Scientist: A proline, with a second proline right behind it, sits in a loop of the site on this bacterial acyltransferase. The binder is a nanobody, numbered sequentially along its chain rather than by an antibody scheme.

The target sequence is: MSFAKGIDIRSPHLVEIGHHVSFGKNFTCEVDVRIGNHVLVSSNVSFIGKDHPFEDPSTTVYEAARLDNSFVEVGSDVLIGFGSIIVGSVRVGDGCIIGAGSVVVQDLPPYTVCAGVPAKPIRPRYRHSSEGELQPESPPERVD

The starting nanobody is: EVQLVESGGGLVQAGGSLRLSCVASGIDISKHYMAWYRQPPGNERDWVATISPRTIQYADSVKGRFTVSRDNAKNTLYLQMNSLEPEDTATYYCWDSYSRIWGQGTLVTVSS

The two are predicted to dock like this:
Amino acid sequence: MSFAKGIDIRSPHLVEIGHHVSFGKNFTCEVDVRIGNHVLVSSNVSFIGKDHPFEDPSTTVYEAARLDNSFVEVGSDVLIGFGSIIVGSVRVGDGCIIGAGSVVVQDLPPYTVCAGVPAKPIRPRYRHSSEGELQPESPPERVD
Amino acid sequence: EVQLVESGGGLVQAGGSLRLSCVASGIDISKHYMAWYRQPPGNERDWVATISPRTIQYADSVKGRFTVSRDNAKNTLYLQMNSLEPEDTATYYCWDSYSRIWGQGTLVTVSS
């Protein structure tokens, strides 16, 4: 586990971080978190909660009751790009690549390149014969 | 061996509907992140929709017109395509994120 300067992990009840996890500068985490192994978290990444409801017209956001803590789960072999924000309870699948500047508000599939505001799948992480020339005779090997 | 087999493609007039099926064998897809992608003629493969036990997501271009679903008892993924437009013409592929296996694709042609 490797940390750069400016990392701030505040007020979680659960922090579980595996091995070979690297955090860039200014990482902020305000939620419960579990991170697997071989994960690269780039600089200026934040995990934040959805802790105030806003759909009740009888109250203000300031006055609304807080929601329960959020829980972010990140799998193994994940890259979280520079400046990305994960909001609320989200599961980031194994092998997921999150592009820089993304805002993640829903679960992201494994082995997929995802990006945007809000973050969405773009393409599978690994290229395959589906592009016509990459695999005329050799389908992907299954690991296991 | 793991296989995904798509079916249900064909020729349809604009405004019409089609339902695609993707039958999985050799793997239980009930808890997997499954996706539909499409490849328009002469273009790259584009993301269409993703389904998992917790979430369903759609590309902006198909939202409100396409519905992804699955039947876990039949180990089958579906894509219901309504209000089809000529730009929906593509080969549609089923993809399993865990095994990283594609199906062979099924061609959808939407005529104006």

How does the binder meet that proline, the target's P109?

Colleague: Its Y33 and T50 lie against it. Nearby, CDR2 reaches the target's Q106 and D107, while CDR3 covers P110, Y111, P124 and Y126. Framework residues meet the target's strand from K120 to P124. Every structure and binding outcome here is computed, not measured.

Scientist: Take the binder's T50V, in CDR2, where the threonine rests on the target's P109. What happens?

Colleague: The mutant is predicted to bind more weakly, so the starting design remains the current lead. No reliable pose emerges, leaving no contacts to interpret. Valine has nearly threonine's shape, so the missing hydroxyl may matter.

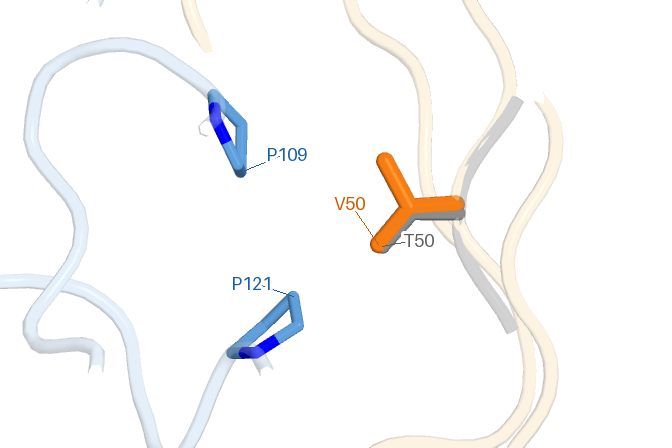
T50V near the target's P109 and P121, with the old side chain gray, the new one orange and target residues blue. Each close-up shows one of several predicted models, with close polar atoms joined by dashes; the discussion ignores those that don't recur across predictions.

Scientist: What about P53E with Q57M, both in CDR2? The proline has no consistent target contact, and the glutamine hydrogen-bonds to the target's Q106.

Colleague: The pair is strongly favored by the calculation and becomes the current lead. E53 also stays clear of the target, while M57 lies against Q106 and P121. A flexible, nonpolar chain may suit that proline ring, but replacing the binder's own proline could also alter the loop, so neither substitution gets sole credit.

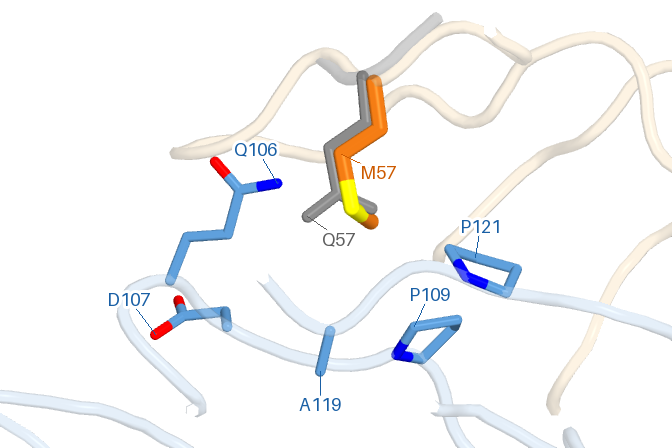
Q57M with the target's Q106, D107, P109, A119 and P121.

Scientist: In CDR1, the binder's Y33 covers the target's L108, P109 and P110. How does Y33W fare?

Colleague: It is predicted to bind more tightly and is carried forward. Tryptophan keeps those contacts and extends to D107, while the binder's W102 picks up the target's E131. Proline rings stack well on aromatic faces, and the broader indole probably covers this loop more fully.

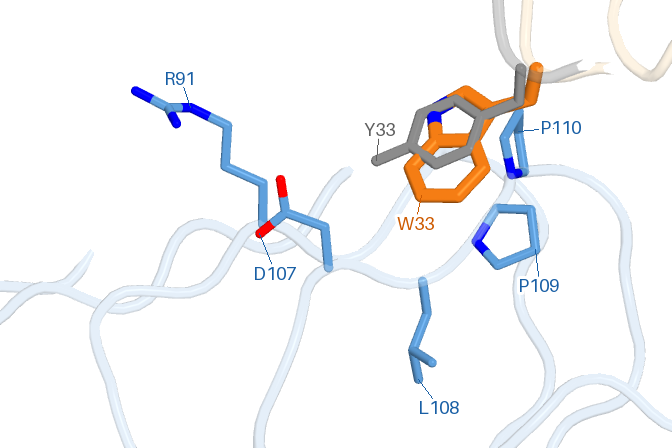
Y33W beside the target's R91 and D107 through P110.

Scientist: And S99N, where the CDR3 serine makes no lasting contact?

Colleague: That is predicted to be neutral, and the current lead stands. Asparagine finds no partner either. Elsewhere, the binder's T55 gains the target's Q106, T50 loses P109 and W102 loses E131, with no apparent net effect.

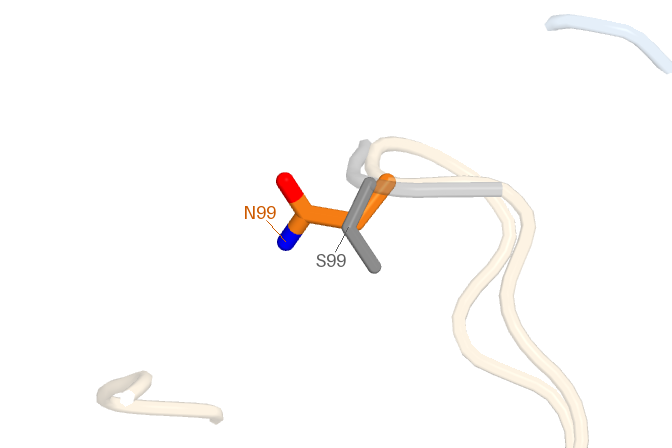
S99N, with no target residue close enough to be drawn.

Scientist: Its neighbor Y98 also lacks a consistent target contact. What does Y98N do?

Colleague: This substitution is computed to be favorable and joins the current lead. N98 only grazes the target's P110. The contacts of T55, T50 and W102 change just as they do with the neutral S99N, so contacts don't explain the gain.

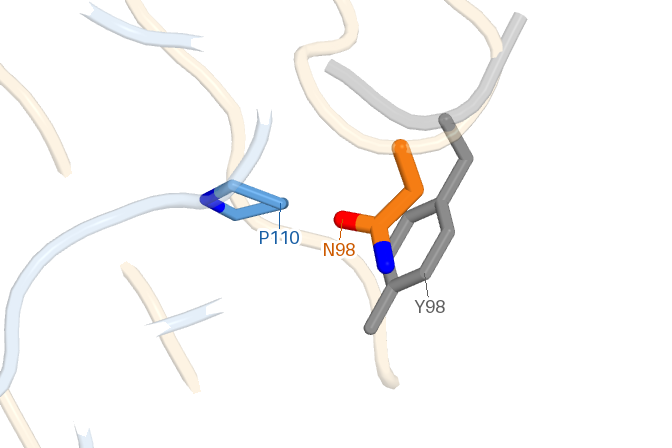
Y98N near the target's P110.

Scientist: The binder's T55, in CDR2, now leans on the target's Q106. Suppose it becomes phenylalanine, T55F?

Colleague: The mutant is predicted to bind much more weakly and is set aside. F55 merely brushes D107, the binder shifts, and the backbone of its Y58 loses a hydrogen bond to the target's K120. A bulky, nonpolar ring probably fits poorly at this polar edge.

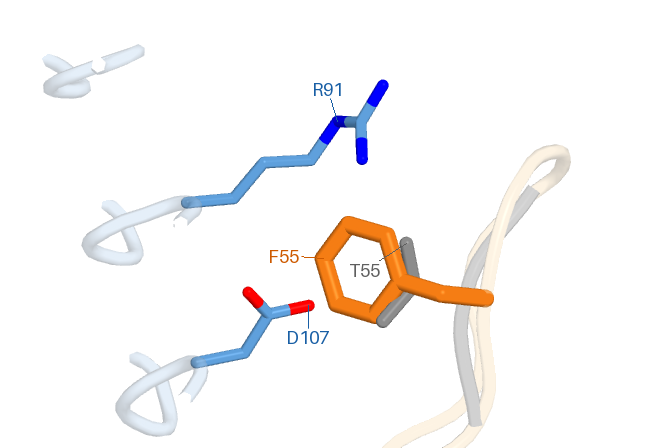
T55F near the target's R91 and D107, with the old binder laid onto the new pose.

Scientist: In CDR3, W95 sits on the target's P124. What comes of W95F?

Colleague: Predicted binding is about the same, so W95 stays. The pose moves, but phenylalanine still meets P124. The smaller aromatic ring seems sufficient for this proline.

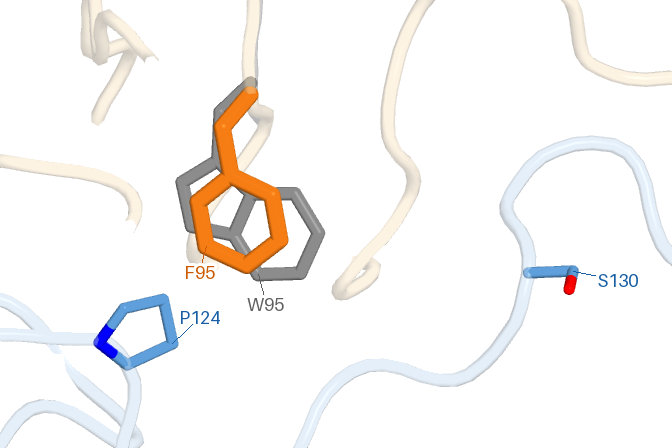
W95F with the target's P124 and S130.

Scientist: The binder's W33 spans the target's D107 through P110. How about W33M?

Colleague: It is strongly disfavored by the calculation, and tryptophan is kept. The mutant has no trustworthy pose. With tryptophan favored over tyrosine and far ahead of methionine, I infer that this position needs a broad, flat surface, beyond simply being hydrophobic.

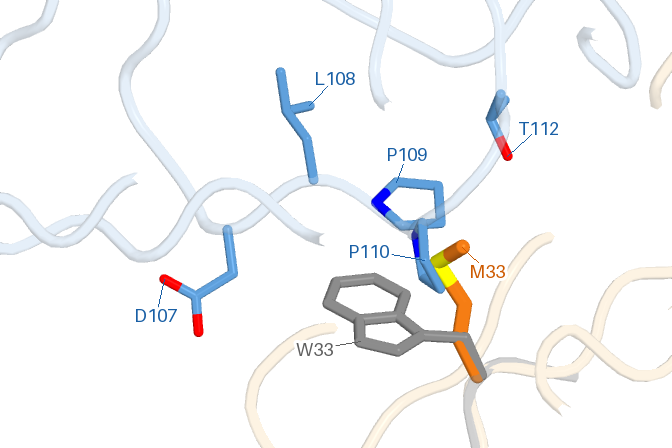
W33M with the target's D107 through P110 and T112, the mutant laid onto the earlier design's pose.

Scientist: R54, in CDR2, forms a salt bridge with the target's D107 and lies near its positively charged R91. What is the effect of R54Q?

Colleague: The calculation is indifferent to it, and the current lead is unchanged. Glutamine holds no persistent contact. Losing the attraction to D107 may be offset by relief from repulsion with R91.

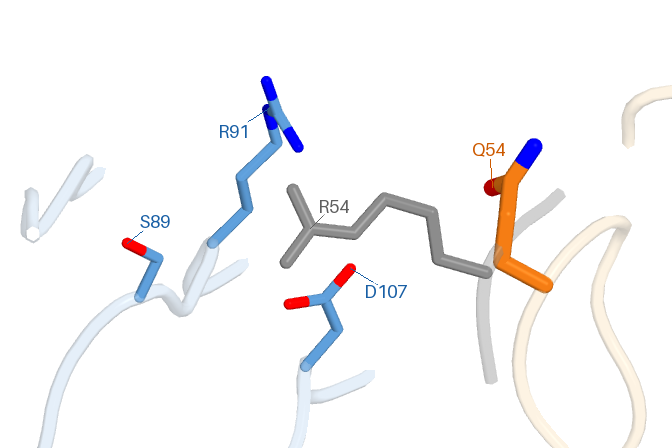
R54Q with the target's S89, R91 and D107.

Scientist: In the current lead, the binder's T50 just skims the target's P121. What does T50I give?

Colleague: It is predicted to be deleterious and is dropped. Isoleucine reaches P109, but the binder's Y37 loses the target's R123, and the Y58 backbone bond to K120 goes. Both valine and isoleucine remove the hydroxyl, which suggests a small polar residue suits this position, though its role isn't evident from the contacts.

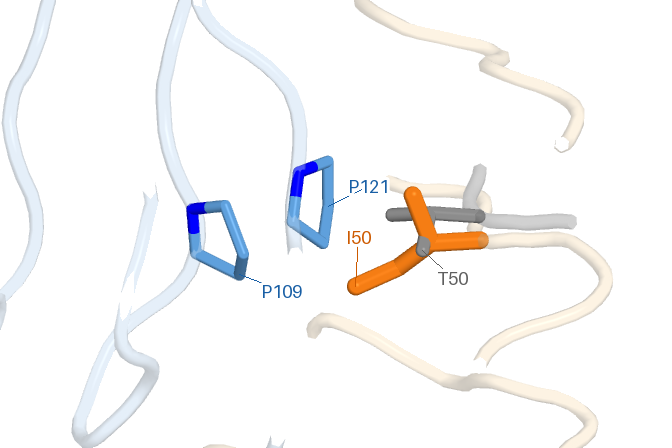
T50I between the target's P109 and P121.

Scientist: Consider T55S with S97A. The threonine touches the target's Q106, and the CDR3 serine touches P110.

Colleague: Together they are computed to be neutral, so neither is adopted. S55 makes faint contact with D107, and A97 stays on P110. Small residues appear tolerated at both positions. The pose shifts and the Y58 bond to K120 disappears here too, so losing that bond need not be costly.

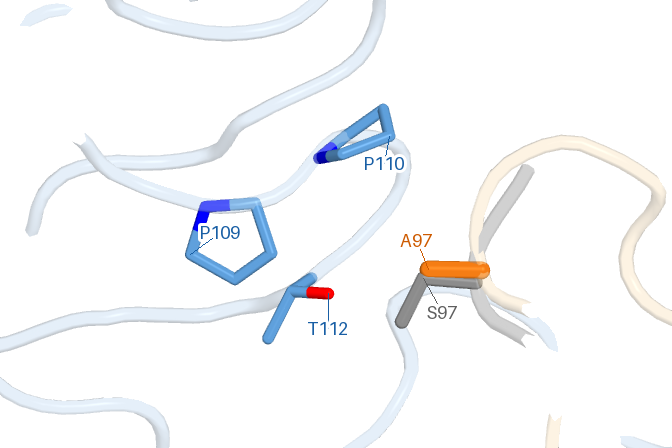
S97A with the target's P109, P110 and T112.

Scientist: The binder's M57 lies across the target's Q106 and P121. What happens with M57Y?

Colleague: The mutant is predicted to bind about as tightly, and methionine stays. Tyrosine hydrogen-bonds to the backbone of Q106 and D107 and rests against K120 and P121. The binder's T50 settles onto P121, while Y58 loses its bond to K120. The gains and losses may balance, and either side chain can cover the proline.

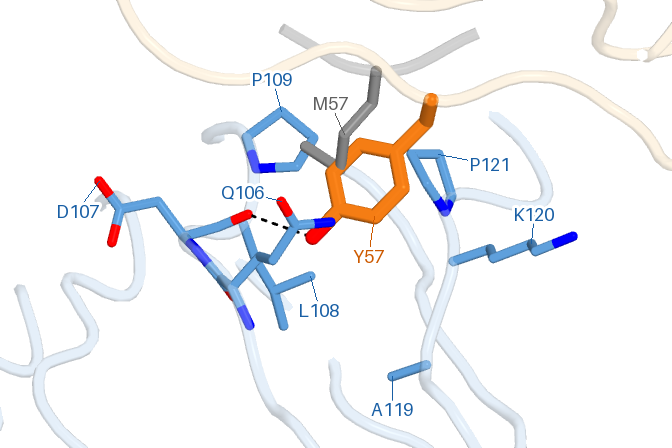
M57Y with the target's Q106, D107, K120 and P121 among the surrounding residues.

Scientist: What if T50V comes with T55K? T50 is in light contact with the target's P121, and T55 is against Q106.

Colleague: That combination is computed to be highly unfavorable and is not kept. V50 meets P109 and K55 meets D107. The binder's R45 gains contact and a hydrogen bond with the target's H128, while the Y58 bond is lost. T50V alone is already disfavored in the starting design, and the long lysine may add to the penalty, but their shares can't be separated.

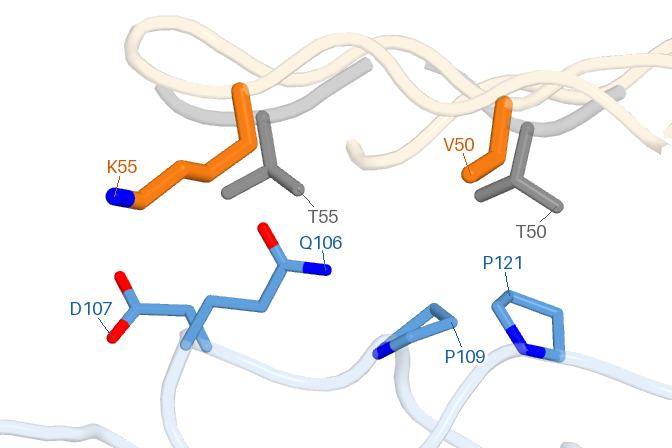
T55K and T50V with the target's Q106, D107, P109 and P121.

Scientist: And T55R with S97Y, replacing the residues that touch the target's Q106 and P110, respectively?

Colleague: Much weaker binding is predicted, so the current lead holds. R55 keeps Q106 and forms a salt bridge with D107, and Y97 spreads over P109, P110 and T112. However, the binder's R100 loses the target's Y126. Either larger side chain could be hindering how the binder seats, despite the added contacts.

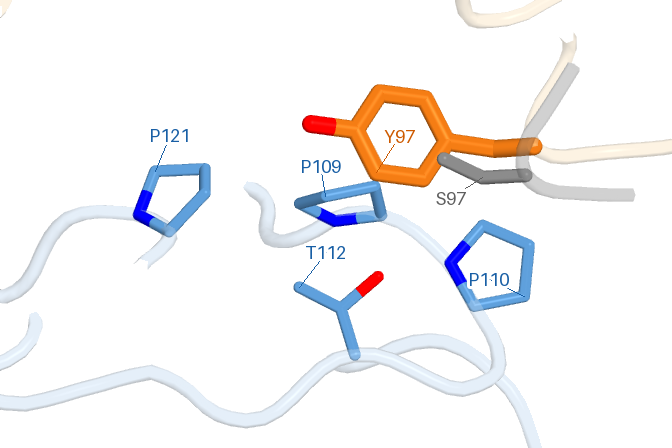
S97Y with the target's P109, P110, T112 and P121.

Scientist: What does S97D do by itself, in place of the serine against the target's P110?

Colleague: It is predicted to be severely deleterious, and serine remains. Aspartate touches P109 and P110 and hydrogen-bonds to T112, but the binder moves and the Y58 bond breaks. Shielding a negative charge from water beside the prolines probably costs more than the new hydrogen bond returns.

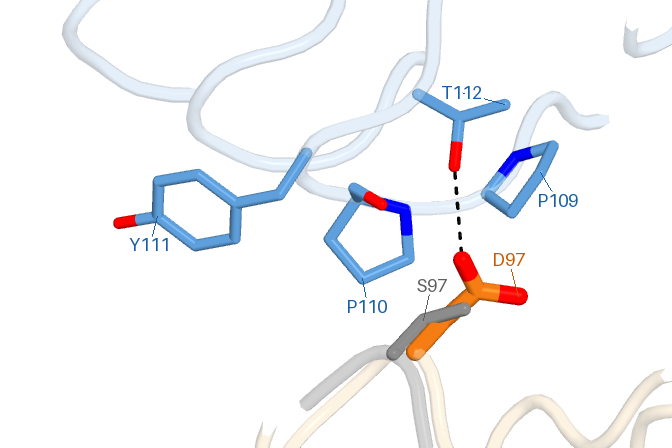
S97D with the target's P109, P110, Y111 and T112.

Scientist: Further along CDR3, R100 lies against the target's Y111 and Y126. How does R100I compare?

Colleague: It is neither favored nor disfavored by the calculation, so arginine stays. Isoleucine contacts the same tyrosines, although the Y58 bond is lost. Those rings seem to need hydrocarbon surface more than a positive charge.

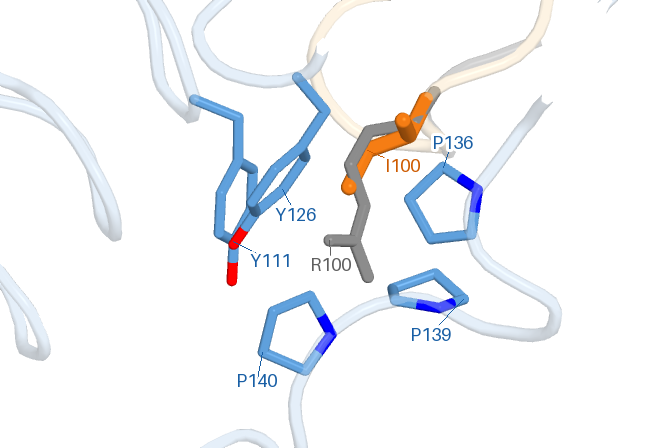
R100I with the target's Y111, Y126 and nearby prolines.

Scientist: Take R54N with S97F. The arginine pairs with the target's D107 near R91, and the serine rests on P110.

Colleague: This mutant is predicted to bind more weakly and is passed over. N54 has no stable contact, while F97 covers P109, P110 and T112. Since R54Q is neutral and the S97Y mutant is also disfavored, I suspect the ring at 97, though neither aromatic substitution appears alone.

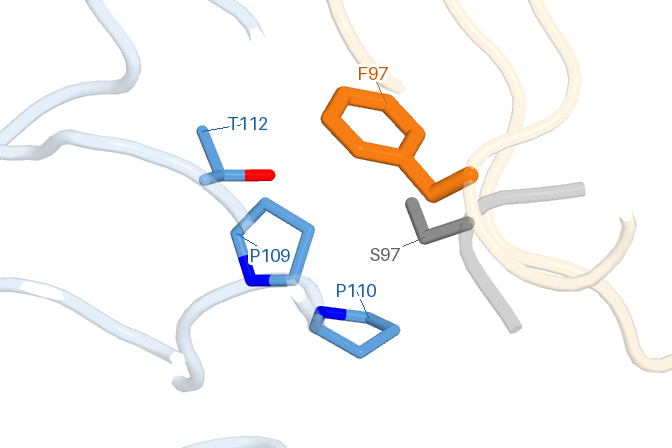
S97F with the target's P109, P110 and T112.

Scientist: The binder's Y58, in CDR2, hydrogen-bonds through its backbone to the target's K120. What about Y58G?

Colleague: The substitution is predicted to be neutral and is not taken up. Glycine keeps the bond, as a backbone interaction allows, so the tyrosine ring appears to add little.

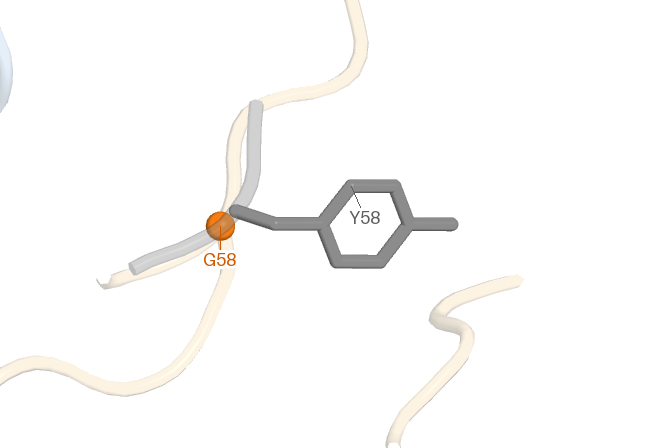
Y58G, with no target residue close enough to be drawn.

Scientist: Which design comes out best overall?

Colleague: The one carrying Y33W, P53E, Q57M and Y98N. It is predicted to bind far more tightly than the starting nanobody, and its interface is modelled with confidence.

Its sequence is: EVQLVESGGGLVQAGGSLRLSCVASGIDISKHWMAWYRQPPGNERDWVATISERTIMYADSVKGRFTVSRDNAKNTLYLQMNSLEPEDTATYYCWDSNSRIWGQGTLVTVSS

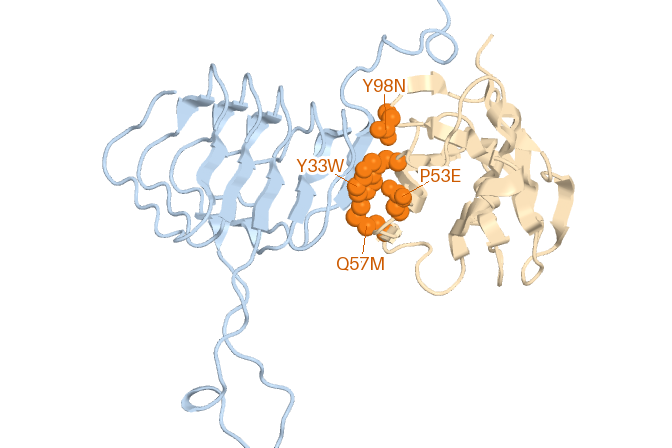
The whole final complex, with the target pale blue, the binder pale orange and the side chains that differ from the start as orange spheres.

Scientist: So what does this target want from a binder?

Colleague: The predictions favor covering its prolines with aromatic or nonpolar side chains. The clearest preference is tryptophan at binder position 33, over the target's D107 through P110. Methionine or tyrosine serves at 57 against P121, tryptophan or phenylalanine at 95 against P124, and arginine or isoleucine at 100 against Y111 and Y126. Glutamate at 53, alongside M57, and asparagine at 98 are also favored, for reasons their contacts don't reveal.

In the modelled framework, the binder's Y37, W47 and W102 line the target's K120 to P124 strand, and D60 forms a salt bridge with K120, though no substitution tests them. Positions 54, 58 and 99 appear more forgiving.

The predictions also favor threonine at 50 and small, uncharged residues at 55 and 97. They argue against methionine at 33, valine or isoleucine at 50, phenylalanine at 55 and aspartate at 97. On the less direct evidence of paired substitutions, they also discourage long positive side chains at 55 and aromatic rings at 97, even where those add contacts.